Substitutions in a nanobody directed at a bacterial TIGR04076 family protein

The target is a bacterial TIGR04076 family protein, or possibly one domain of it, with the sequence: MAKYKVIARAKDSKCPLVKVGDSIVIENNMLNLKESKNVCVVALGAIQYSLFMMGKAKDPKDFGRDQVYTLQCPDPDTRVIFEITRQRMEE

The starting nanobody, numbered sequentially rather than by an antibody scheme, is: QVQLVESGGGLVQPGGSLRLSCVASGFTFTSKYARDIGWFRQAPGKEREGLSLIDLNDKGGTSYSDSVKGRFTISRDNAKNTVYLQMNSLKPEDTAVYYCVAYLLEDGDEYDYWGQGTQVTVSS

This is the structural model for those sequences.
Amino acid sequence: MAKYKVIARAKDSKCPLVKVGDSIVIENNMLNLKESKNVCVVALGAIQYSLFMMGKAKDPKDFGRDQVYTLQCPDPDTRVIFEITRQRMEE
Amino acid sequence: QVQLVESGGGLVQPGGSLRLSCVASGFTFTSKYARDIGWFRQAPGKEREGLSLIDLNDKGGTSYSDSVKGRFTISRDNAKNTVYLQMNSLKPEDTAVYYCVAYLLEDGDEYDYWGQGTQVTVSS
């Protein structure tokens, strides 16, 4: 049974509080507070279902070729574009 | 084996410029598995911060954190497998170790690869 770390990595940010490369990291459906940085509540709320689905997917290709899924936070003035990926974790 | 080697750091006065280089080996920038490459920095006693990323696709989209926008420029040379960071209008707060980072996909999983870093010191 595979376990996954799901990562939303900020690829582009108009938000002064979020830098490129800042990540929202989910392990076991829990926010990894040590590896996550500058987690905006609005951004998390907008993408949380996609993070959950990425961690549960049987085949990473369900999110398209190369298993990369791009989402943005809904705030047009401080938009952050996330790339959602996952990493297999060893048991 | 993936390796990233930074160079071009050094001592510079405020208002000066430096150009950092990062040479990649073990993969090519044109590989379909190569996603992004860019620059992070870490000042003493501070958390590592991302500065700039460039997409390794054909369009080469670039992004910058607010703290460096307008002063730093990322670019790449696919033929030399090298990414650059042109740093202008340097300030003492830019003093840090600068790291090159690349993001690659393997079997649908993304891995980040880091260089050893190059020191940049901005001092009067």

All structures and effects on binding described here come from computation, and none has been measured.

The first variant changes Gly108 to Arg in the binder's CDR3, where the glycine backbone hydrogen bonds to target Gln67. Predicted binding is essentially unchanged, and the starting design remains the baseline. The arginine forms a salt bridge with target Asp59 and lies against Pro60 and Gln67, so a long side chain fits here without evident benefit.

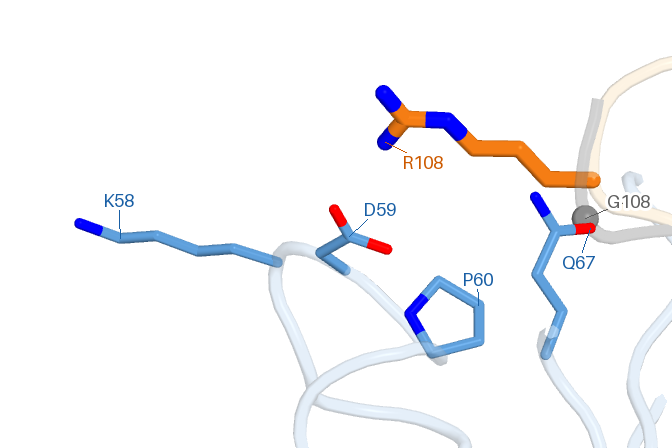
Gly108 to Arg, with the old residue in gray, the new one in orange, and target Lys58, Asp59, Pro60 and Gln67 in blue. In every panel, a dashed line is a polar contact in that particular model; the discussion ignores those that don't recur across predictions.

The next variant combines Asp55 to Gly, Tyr111 to Glu and Asp112 to Asn. Asp55, in CDR2, forms a salt bridge with target Lys11, while the two CDR3 residues only graze target Gln87. It ranks about level with the baseline and is not kept. The salt bridge disappears, and binder Asp109 loses target Gln87 as binder Leu105 gains target Thr85. The bridge may be dispensable, or the other changes may offset its loss.

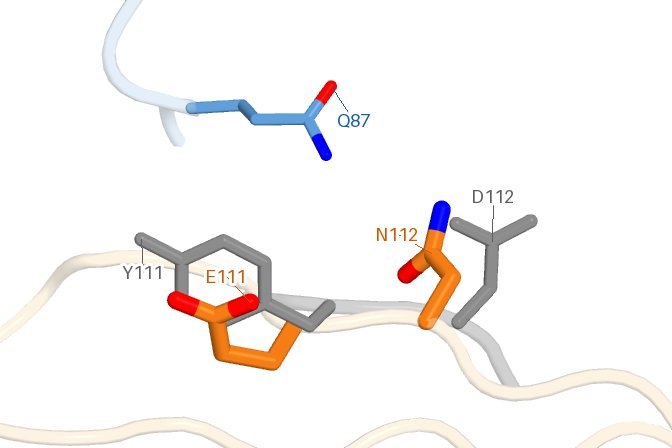
Tyr111 to Glu and Asp112 to Asn, beside target Gln87.

Asp109 to Leu alters a CDR3 residue that rests against target Gln87. This substitution is expected to enhance affinity and enters the baseline. Leucine keeps that contact and also reaches target Tyr4 and Arg86. A nonpolar side chain probably suits the tyrosine ring and the aliphatic parts of its neighbors better than a carboxylate, which is costly to remove from water.

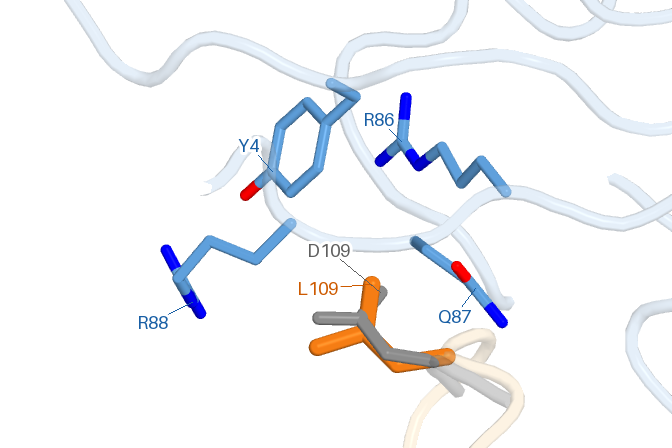
Asp109 to Leu, among target Tyr4, Arg86, Gln87 and Arg88.

On this background, Asp55 to Glu, Tyr103 to Trp and Glu110 to Ala are made together. Asp55 pairs with target Lys11, and Tyr103 of CDR3 lies against target Arg9. Glu110 forms a salt bridge with that arginine but sits near the like charge of target Glu83; it also touches target Thr85 and shares a backbone hydrogen bond with Arg86. The variant ranks better, and all three substitutions are carried forward. Glu55 adds packing to the Lys11 salt bridge, Trp103 stays on Arg9, and Ala110 keeps the Thr85 and Arg86 contacts. Binder Ser63 also gains a hydrogen bond to target Asp12. Relief of repulsion from Glu83 and a broader ring against Arg9 may outweigh the lost salt bridge, although the contributions cannot be separated.

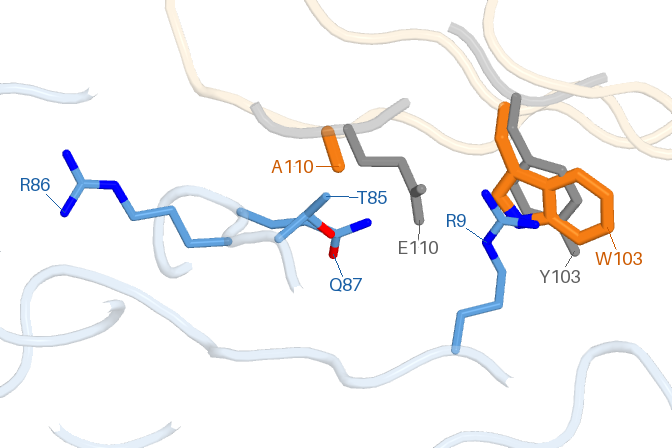
Glu110 to Ala and Tyr103 to Trp, with target Arg9, Thr85, Arg86 and Gln87.

Within CDR3, Leu105 to Tyr is combined with Asp107 to Gln and Asp112 to Arg. Leu105 sits among target Gln67, Val68 and Thr85, Asp107 brushes target Pro60 and Gln67, and Asp112 now hydrogen bonds to target Gln87. Predicted binding is much weaker, and the baseline stands. The complex cannot be placed reliably, so the new contacts are unknown. Crowding by tyrosine and charge reversal at position 112 are both possible causes.

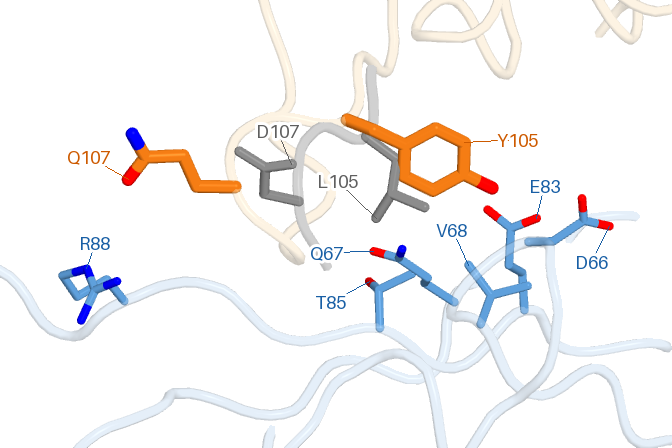
Leu105 to Tyr and Asp107 to Gln, overlaid on the baseline pose near target Gln67, Val68 and Thr85.

Another variant makes Gly61 to Ala in CDR2 along with two reversions, Trp103 to Tyr and Ala110 to Glu. Gly61 has no persistent target contact, whereas Trp103 meets target Arg9 and Ala110 meets target Thr85 and Arg86. The result ranks far worse and is discarded. Tyr103 still contacts Arg9, Glu110 regains both its salt bridge and its closeness to target Glu83, and binder Leu53 loses target Lys11. Since Glu55 is still present, this suggests that Trp103, Ala110 or both matter to the earlier gain, though Ala61 could carry its own cost.

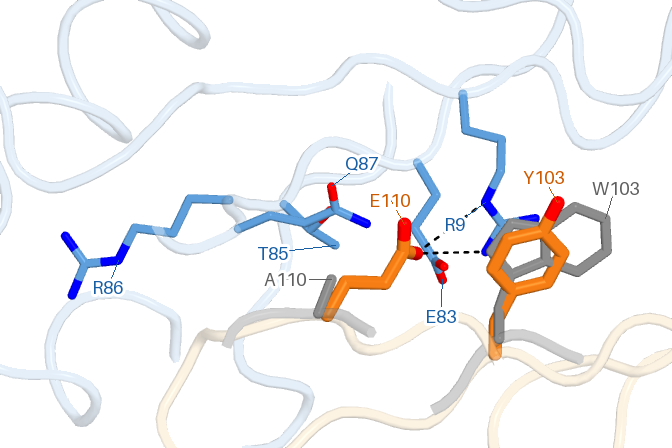
Ala110 to Glu and Trp103 to Tyr, with target Arg9, Glu83, Thr85 and Arg86.

Asp36 to Trp, Gly108 to Tyr and Ala110 to Trp introduce three aromatic residues. Asp36, in CDR1, forms salt bridges with target Arg9 and Lys11 near Glu83, while the backbones of Gly108 and Ala110 bond to target Gln67 and Arg86, respectively. The combination is expected to reduce affinity greatly and is not kept. No dependable binding geometry emerges. Loss of the salt bridges may be compounded by bulk where CDR3 approaches the target closely.

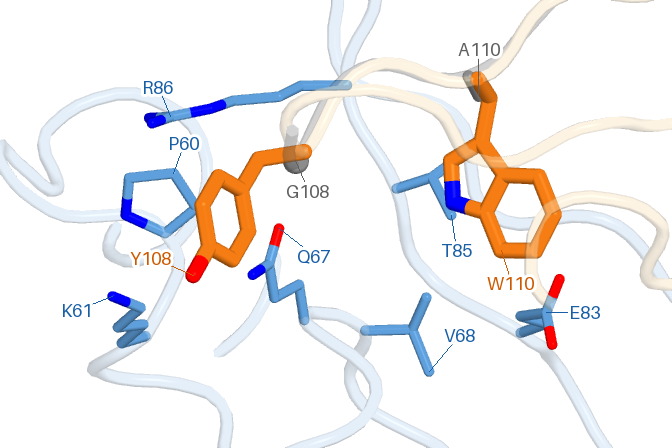
Ala110 to Trp and Gly108 to Tyr, overlaid on the baseline pose near target Pro60, Gln67, Thr85 and Arg86.

The following variant carries Leu53 to Thr, Glu55 to Ser and Leu109 to Glu. In CDR2, Leu53 lies against target Lys11 and Val20, and Glu55 pairs with the same lysine; Leu109 contacts target Tyr4 and Arg86 through Arg88. It ranks far worse, leaving the baseline in place. Both shortened CDR2 residues retain only glancing contact. Glu109 hydrogen bonds to Tyr4 and forms a salt bridge with Arg88, but leaves Arg86 and Gln87. These polar gains apparently fail to repay the contacts lost across the two loops.

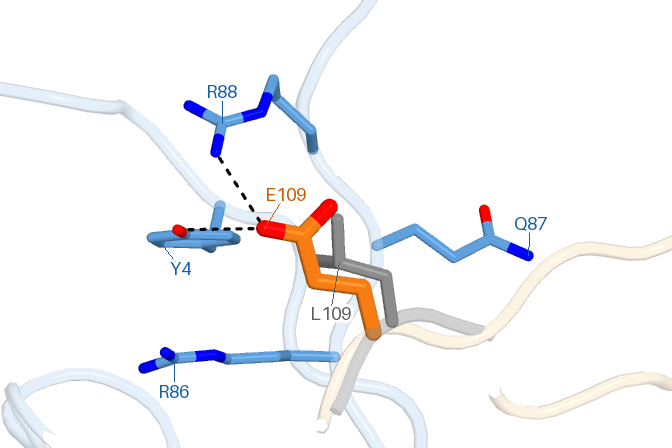
Leu109 to Glu, with target Tyr4, Arg86, Gln87 and Arg88.

Arg35 to Asn is tested with Leu53 to Gln and Tyr111 to Thr. Arg35, in CDR1, pairs with target Glu83 and touches Val68, though it lies near the positive charge of Lys11. Leu53 covers target Lys11 and Val20, and Tyr111 scarcely reaches target Gln87. Much weaker binding is predicted, and the variant is set aside. It has no well-defined docked position. Asparagine probably cannot replace the reach and charge of arginine, and glutamine may suit Val20 poorly.

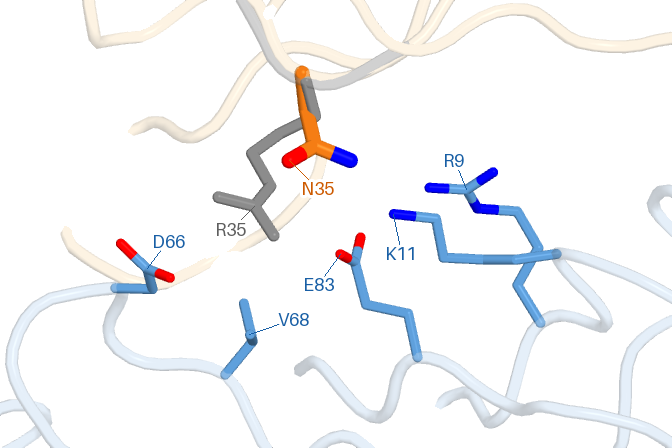
Arg35 to Asn, overlaid on the baseline pose near target Lys11, Val68 and Glu83.

Arg35 to Tyr, Gly108 to Phe and Ala110 to Lys alter the partner of target Glu83 and the residues whose backbones bond to target Gln67 and Arg86. This set ranks far worse and is dropped. Lysine might seem a natural match for Glu83, but without a reliable structure no such pairing can be established. Removal of Arg35 is a plausible cause, as is a long cation near target Arg9.

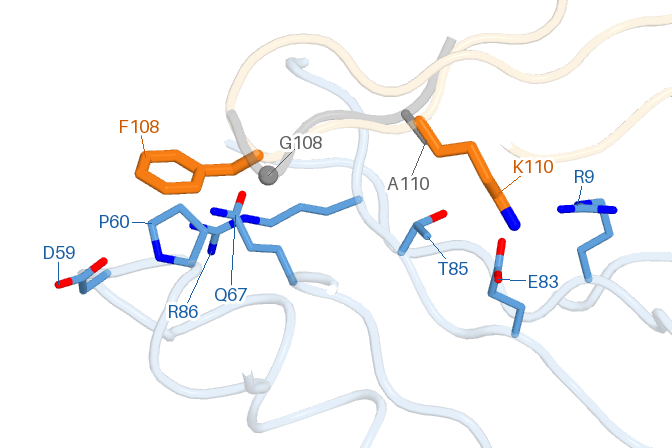
Gly108 to Phe and Ala110 to Lys, overlaid on the baseline pose near target Arg9, Pro60, Gln67 and Glu83.

Asp107 to Asn removes a charge from a CDR3 residue that only skims target Pro60 and Gln67. No appreciable change in affinity is expected, and the baseline keeps aspartate. Asparagine makes the same marginal contacts, suggesting that this charge matters little.

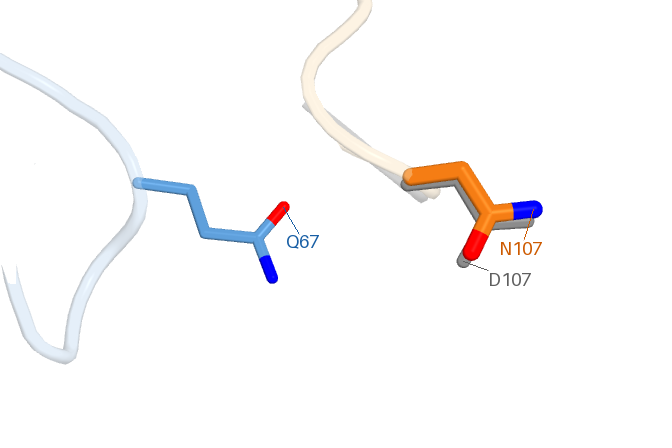
Asp107 to Asn, beside target Gln67.

Next come Asp58 to Val, Gly108 to Asp and Leu109 to Asp. Asp58, in CDR2, has no lasting target contact, Gly108 bonds to target Gln67, and Leu109 occupies the patch around target Tyr4. Predicted binding is far weaker, so none is retained. Although the binding geometry is unresolved, the earlier comparison of aspartate and leucine at position 109 makes that reversion a likely contributor.

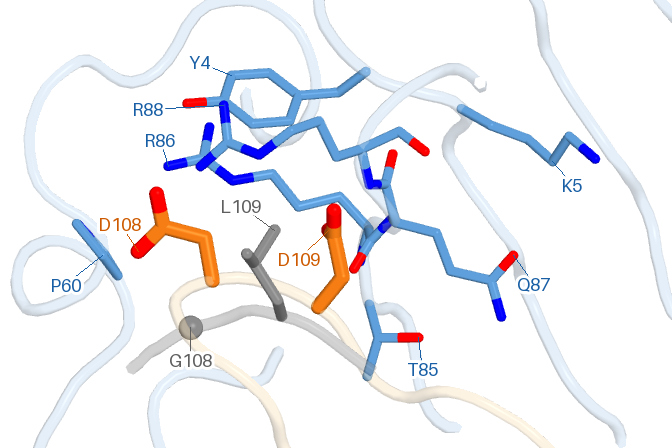
Leu109 to Asp and Gly108 to Asp, overlaid on the baseline pose near target Tyr4, Pro60, Arg86 and Gln87.

Asp36 to Lys reverses the charge facing target Arg9 and Lys11, while Leu109 to Tyr and Ala110 to Ser change the residues against target Tyr4 and Thr85. Together they are expected to reduce affinity sharply, and the baseline is unchanged. No trustworthy arrangement of the complex is obtained. Repulsion between Lys36 and the basic target pair is a reasonable explanation, but the CDR3 substitutions may share responsibility.

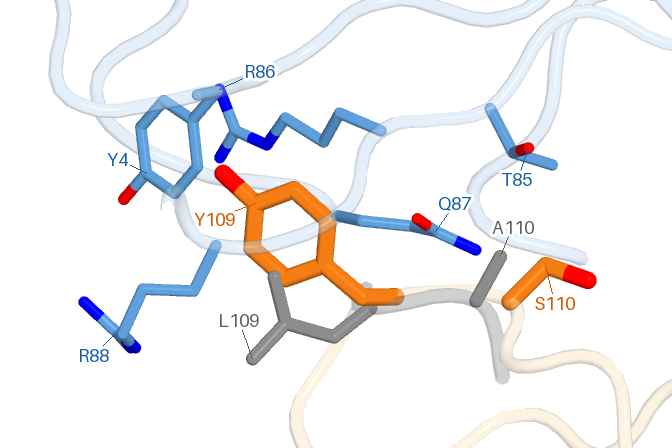
Leu109 to Tyr and Ala110 to Ser, overlaid on the baseline pose near target Tyr4 and Thr85 through Arg88.

Asp36 to Asn, Gly108 to Arg and Leu109 to Phe affect, respectively, the contacts with target Arg9 and Lys11, with Gln67, and with the Tyr4 patch. The variant ranks far worse and is not adopted. Its placement on the target is uncertain. Because Arg108 alone is tolerated in the starting design, suspicion falls more on the lost charge at position 36 or the rigid ring at 109.

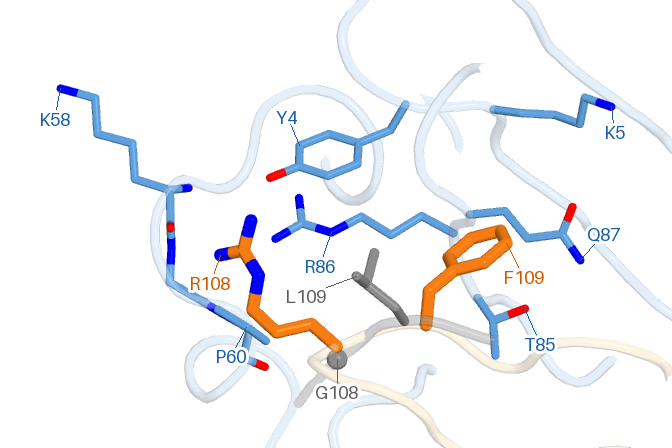
Leu109 to Phe and Gly108 to Arg, overlaid on the baseline pose near target Tyr4, Asp59, Pro60 and Arg86.

Phe29 to Leu, at a CDR1 position without stable target contact, accompanies Trp103 to Tyr and Leu109 to Asp, which replace residues lying on target Arg9 and the Tyr4 patch. Binding is predicted to be much weaker, and the baseline holds. Tyr103 remains on Arg9, but Asp109 hardly engages its patch. Binder Asp112 loses its hydrogen bond to target Gln87, while the backbone of binder Ala110 gains one. The lost packing again points toward position 109, without isolating it.

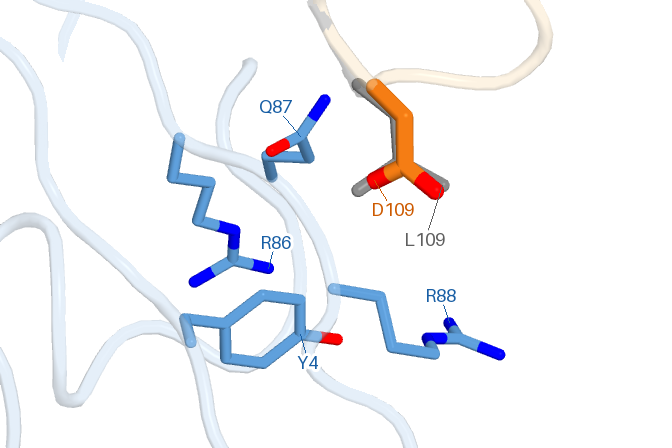
Leu109 to Asp, with target Tyr4, Arg86, Gln87 and Arg88.

A further variant joins Asp58 to Pro, Leu105 to Val and Glu106 to Ile. Of the original residues, only Leu105 consistently touches the target, at Gln67, Val68 and Thr85. Predicted binding is stronger, and this becomes the baseline. Val105 keeps only Val68, Ile106 grazes Gln67, and Pro58 makes no steady contact. Binder Arg35 gains packing and a salt bridge with target Asp66, while binder Leu109 loses target Arg86. The new bridge or altered loop conformations might help, but the contacts of the substituted residues do not explain the gain.

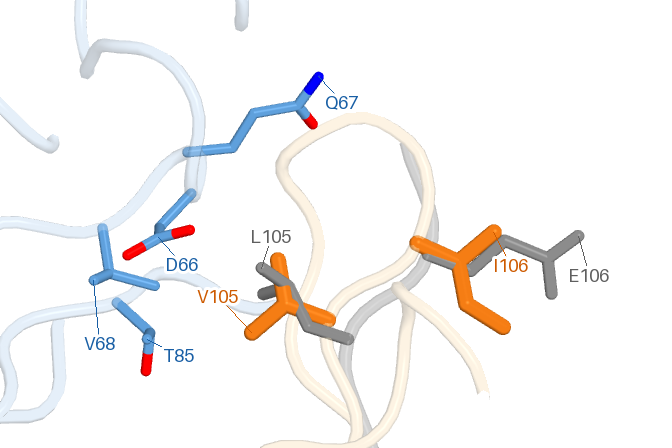
Leu105 to Val and Glu106 to Ile, with target Asp66, Gln67, Val68 and Thr85.

Asp36 to Trp is then made alone, replacing the carboxylate that pairs with target Arg9 and Lys11. It ranks worse, and aspartate is retained. Tryptophan lies against Arg9 and hydrogen bonds to target Glu83. Elsewhere, binder Asp112 gains a salt bridge with Arg9 and Leu109 recovers target Arg86, but binder Arg35 and Leu53 lose target Val68 and Val20, respectively. The new contacts seem not to match the value of a small acid beside the basic pair.

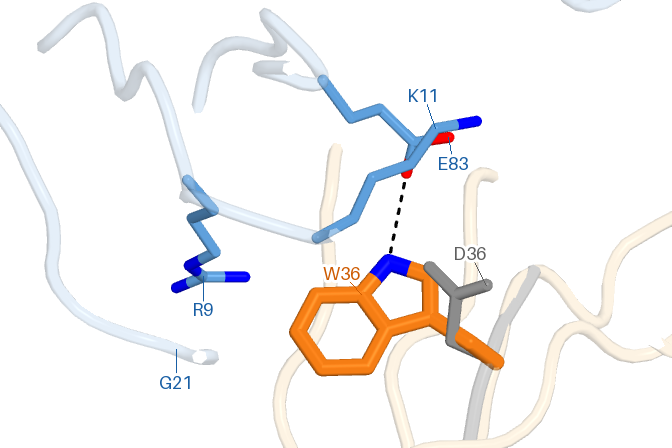
Asp36 to Trp, with target Arg9, Lys11, Gly21 and Glu83.

Trp103 to Phe, Asp107 to Val and Leu109 to Ser all fall in CDR3. Trp103 rests on target Arg9, Asp107 lightly touches target Pro60 and Gln67, and Leu109 meets target Tyr4 and Gln87. A large reduction in affinity is expected, and the set is rejected. The new contacts cannot be assigned with confidence, but the smaller side chains at 103 and 109 probably offer less packing surface.

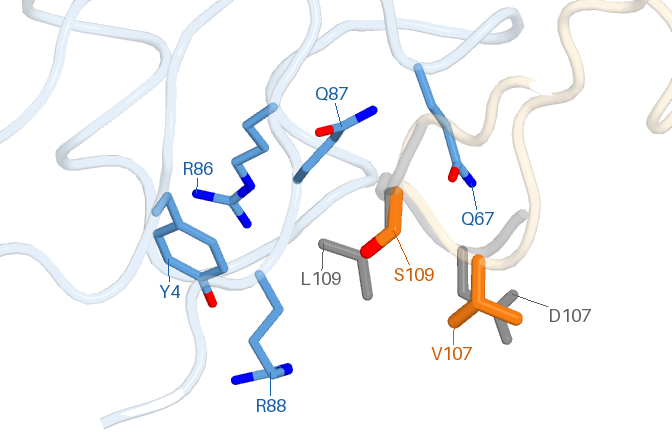
Leu109 to Ser and Asp107 to Val, overlaid on the baseline pose near target Tyr4, Gln67 and Gln87.

Arg35 to Lys is combined with Trp103 to Gln and Val105 to Glu. Arg35 pairs with target Asp66 and Glu83, Trp103 covers target Arg9, and both Arg35 and Val105 touch target Val68. The variant ranks far worse and does not replace the baseline. No reliable complex is modelled. Lysine keeps the charge but may not span both acids, and polar residues at 103 and 105 may sacrifice useful packing.

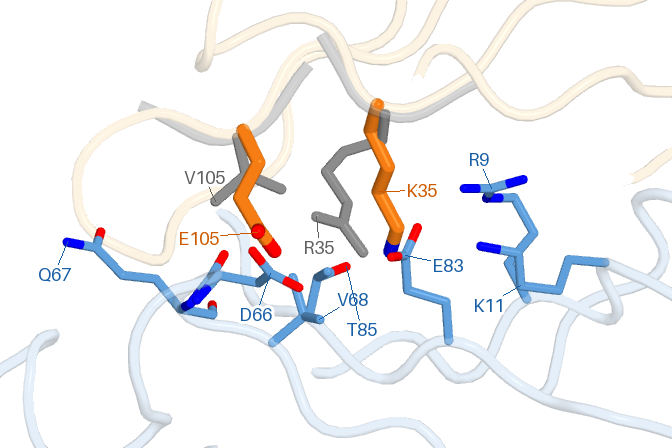
Arg35 to Lys and Val105 to Glu, overlaid on the baseline pose near target Asp66, Val68 and Glu83.

The best design overall carries Asp55 to Glu, Asp58 to Pro, Tyr103 to Trp, Leu105 to Val, Glu106 to Ile, Asp109 to Leu and Glu110 to Ala. It ranks far better than the starting nanobody, and its interface is predicted with moderate confidence. Its sequence is: QVQLVESGGGLVQPGGSLRLSCVASGFTFTSKYARDIGWFRQAPGKEREGLSLIELNPKGGTSYSDSVKGRFTISRDNAKNTVYLQMNSLKPEDTAVYYCVAWLVIDGLAYDYWGQGTQVTVSS

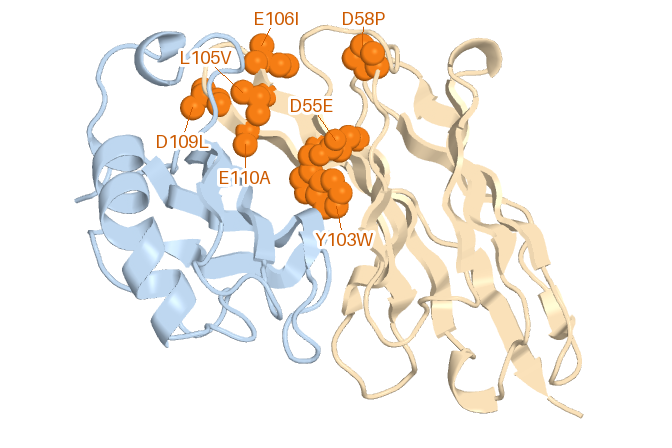
The whole final complex, with the target in pale blue, the binder in pale orange and side chains that differ from the start as orange spheres.

The predictions favor a binder whose CDR1 matches the target's mixed charges. A small acid at position 36 faces target Arg9 and Lys11, a preference supported by a single substitution. Arginine at 35 reaches target Asp66 and Glu83, although it is only ever replaced alongside other residues. In CDR2, Leu53 and Glu55 lie against target Lys11. The binder's framework adds untested contacts, including salt bridges from Glu47 and Glu49 to target Lys37 and Lys19.

In CDR3, the predictions favor nonpolar packing, most clearly leucine at 109 against target Tyr4 and Gln87. Combined substitutions also support tryptophan at 103 on target Arg9, a compact aliphatic residue at 105 on target Val68, and alanine at 110, where the backbone bonds to target Arg86. Positions 107 and 108 tolerate asparagine and arginine, respectively, without gain. The changes to avoid, on this computed evidence, are removing the charges at 35 and 36, placing small polar or acidic residues at 109, and introducing bulk or charge at 110.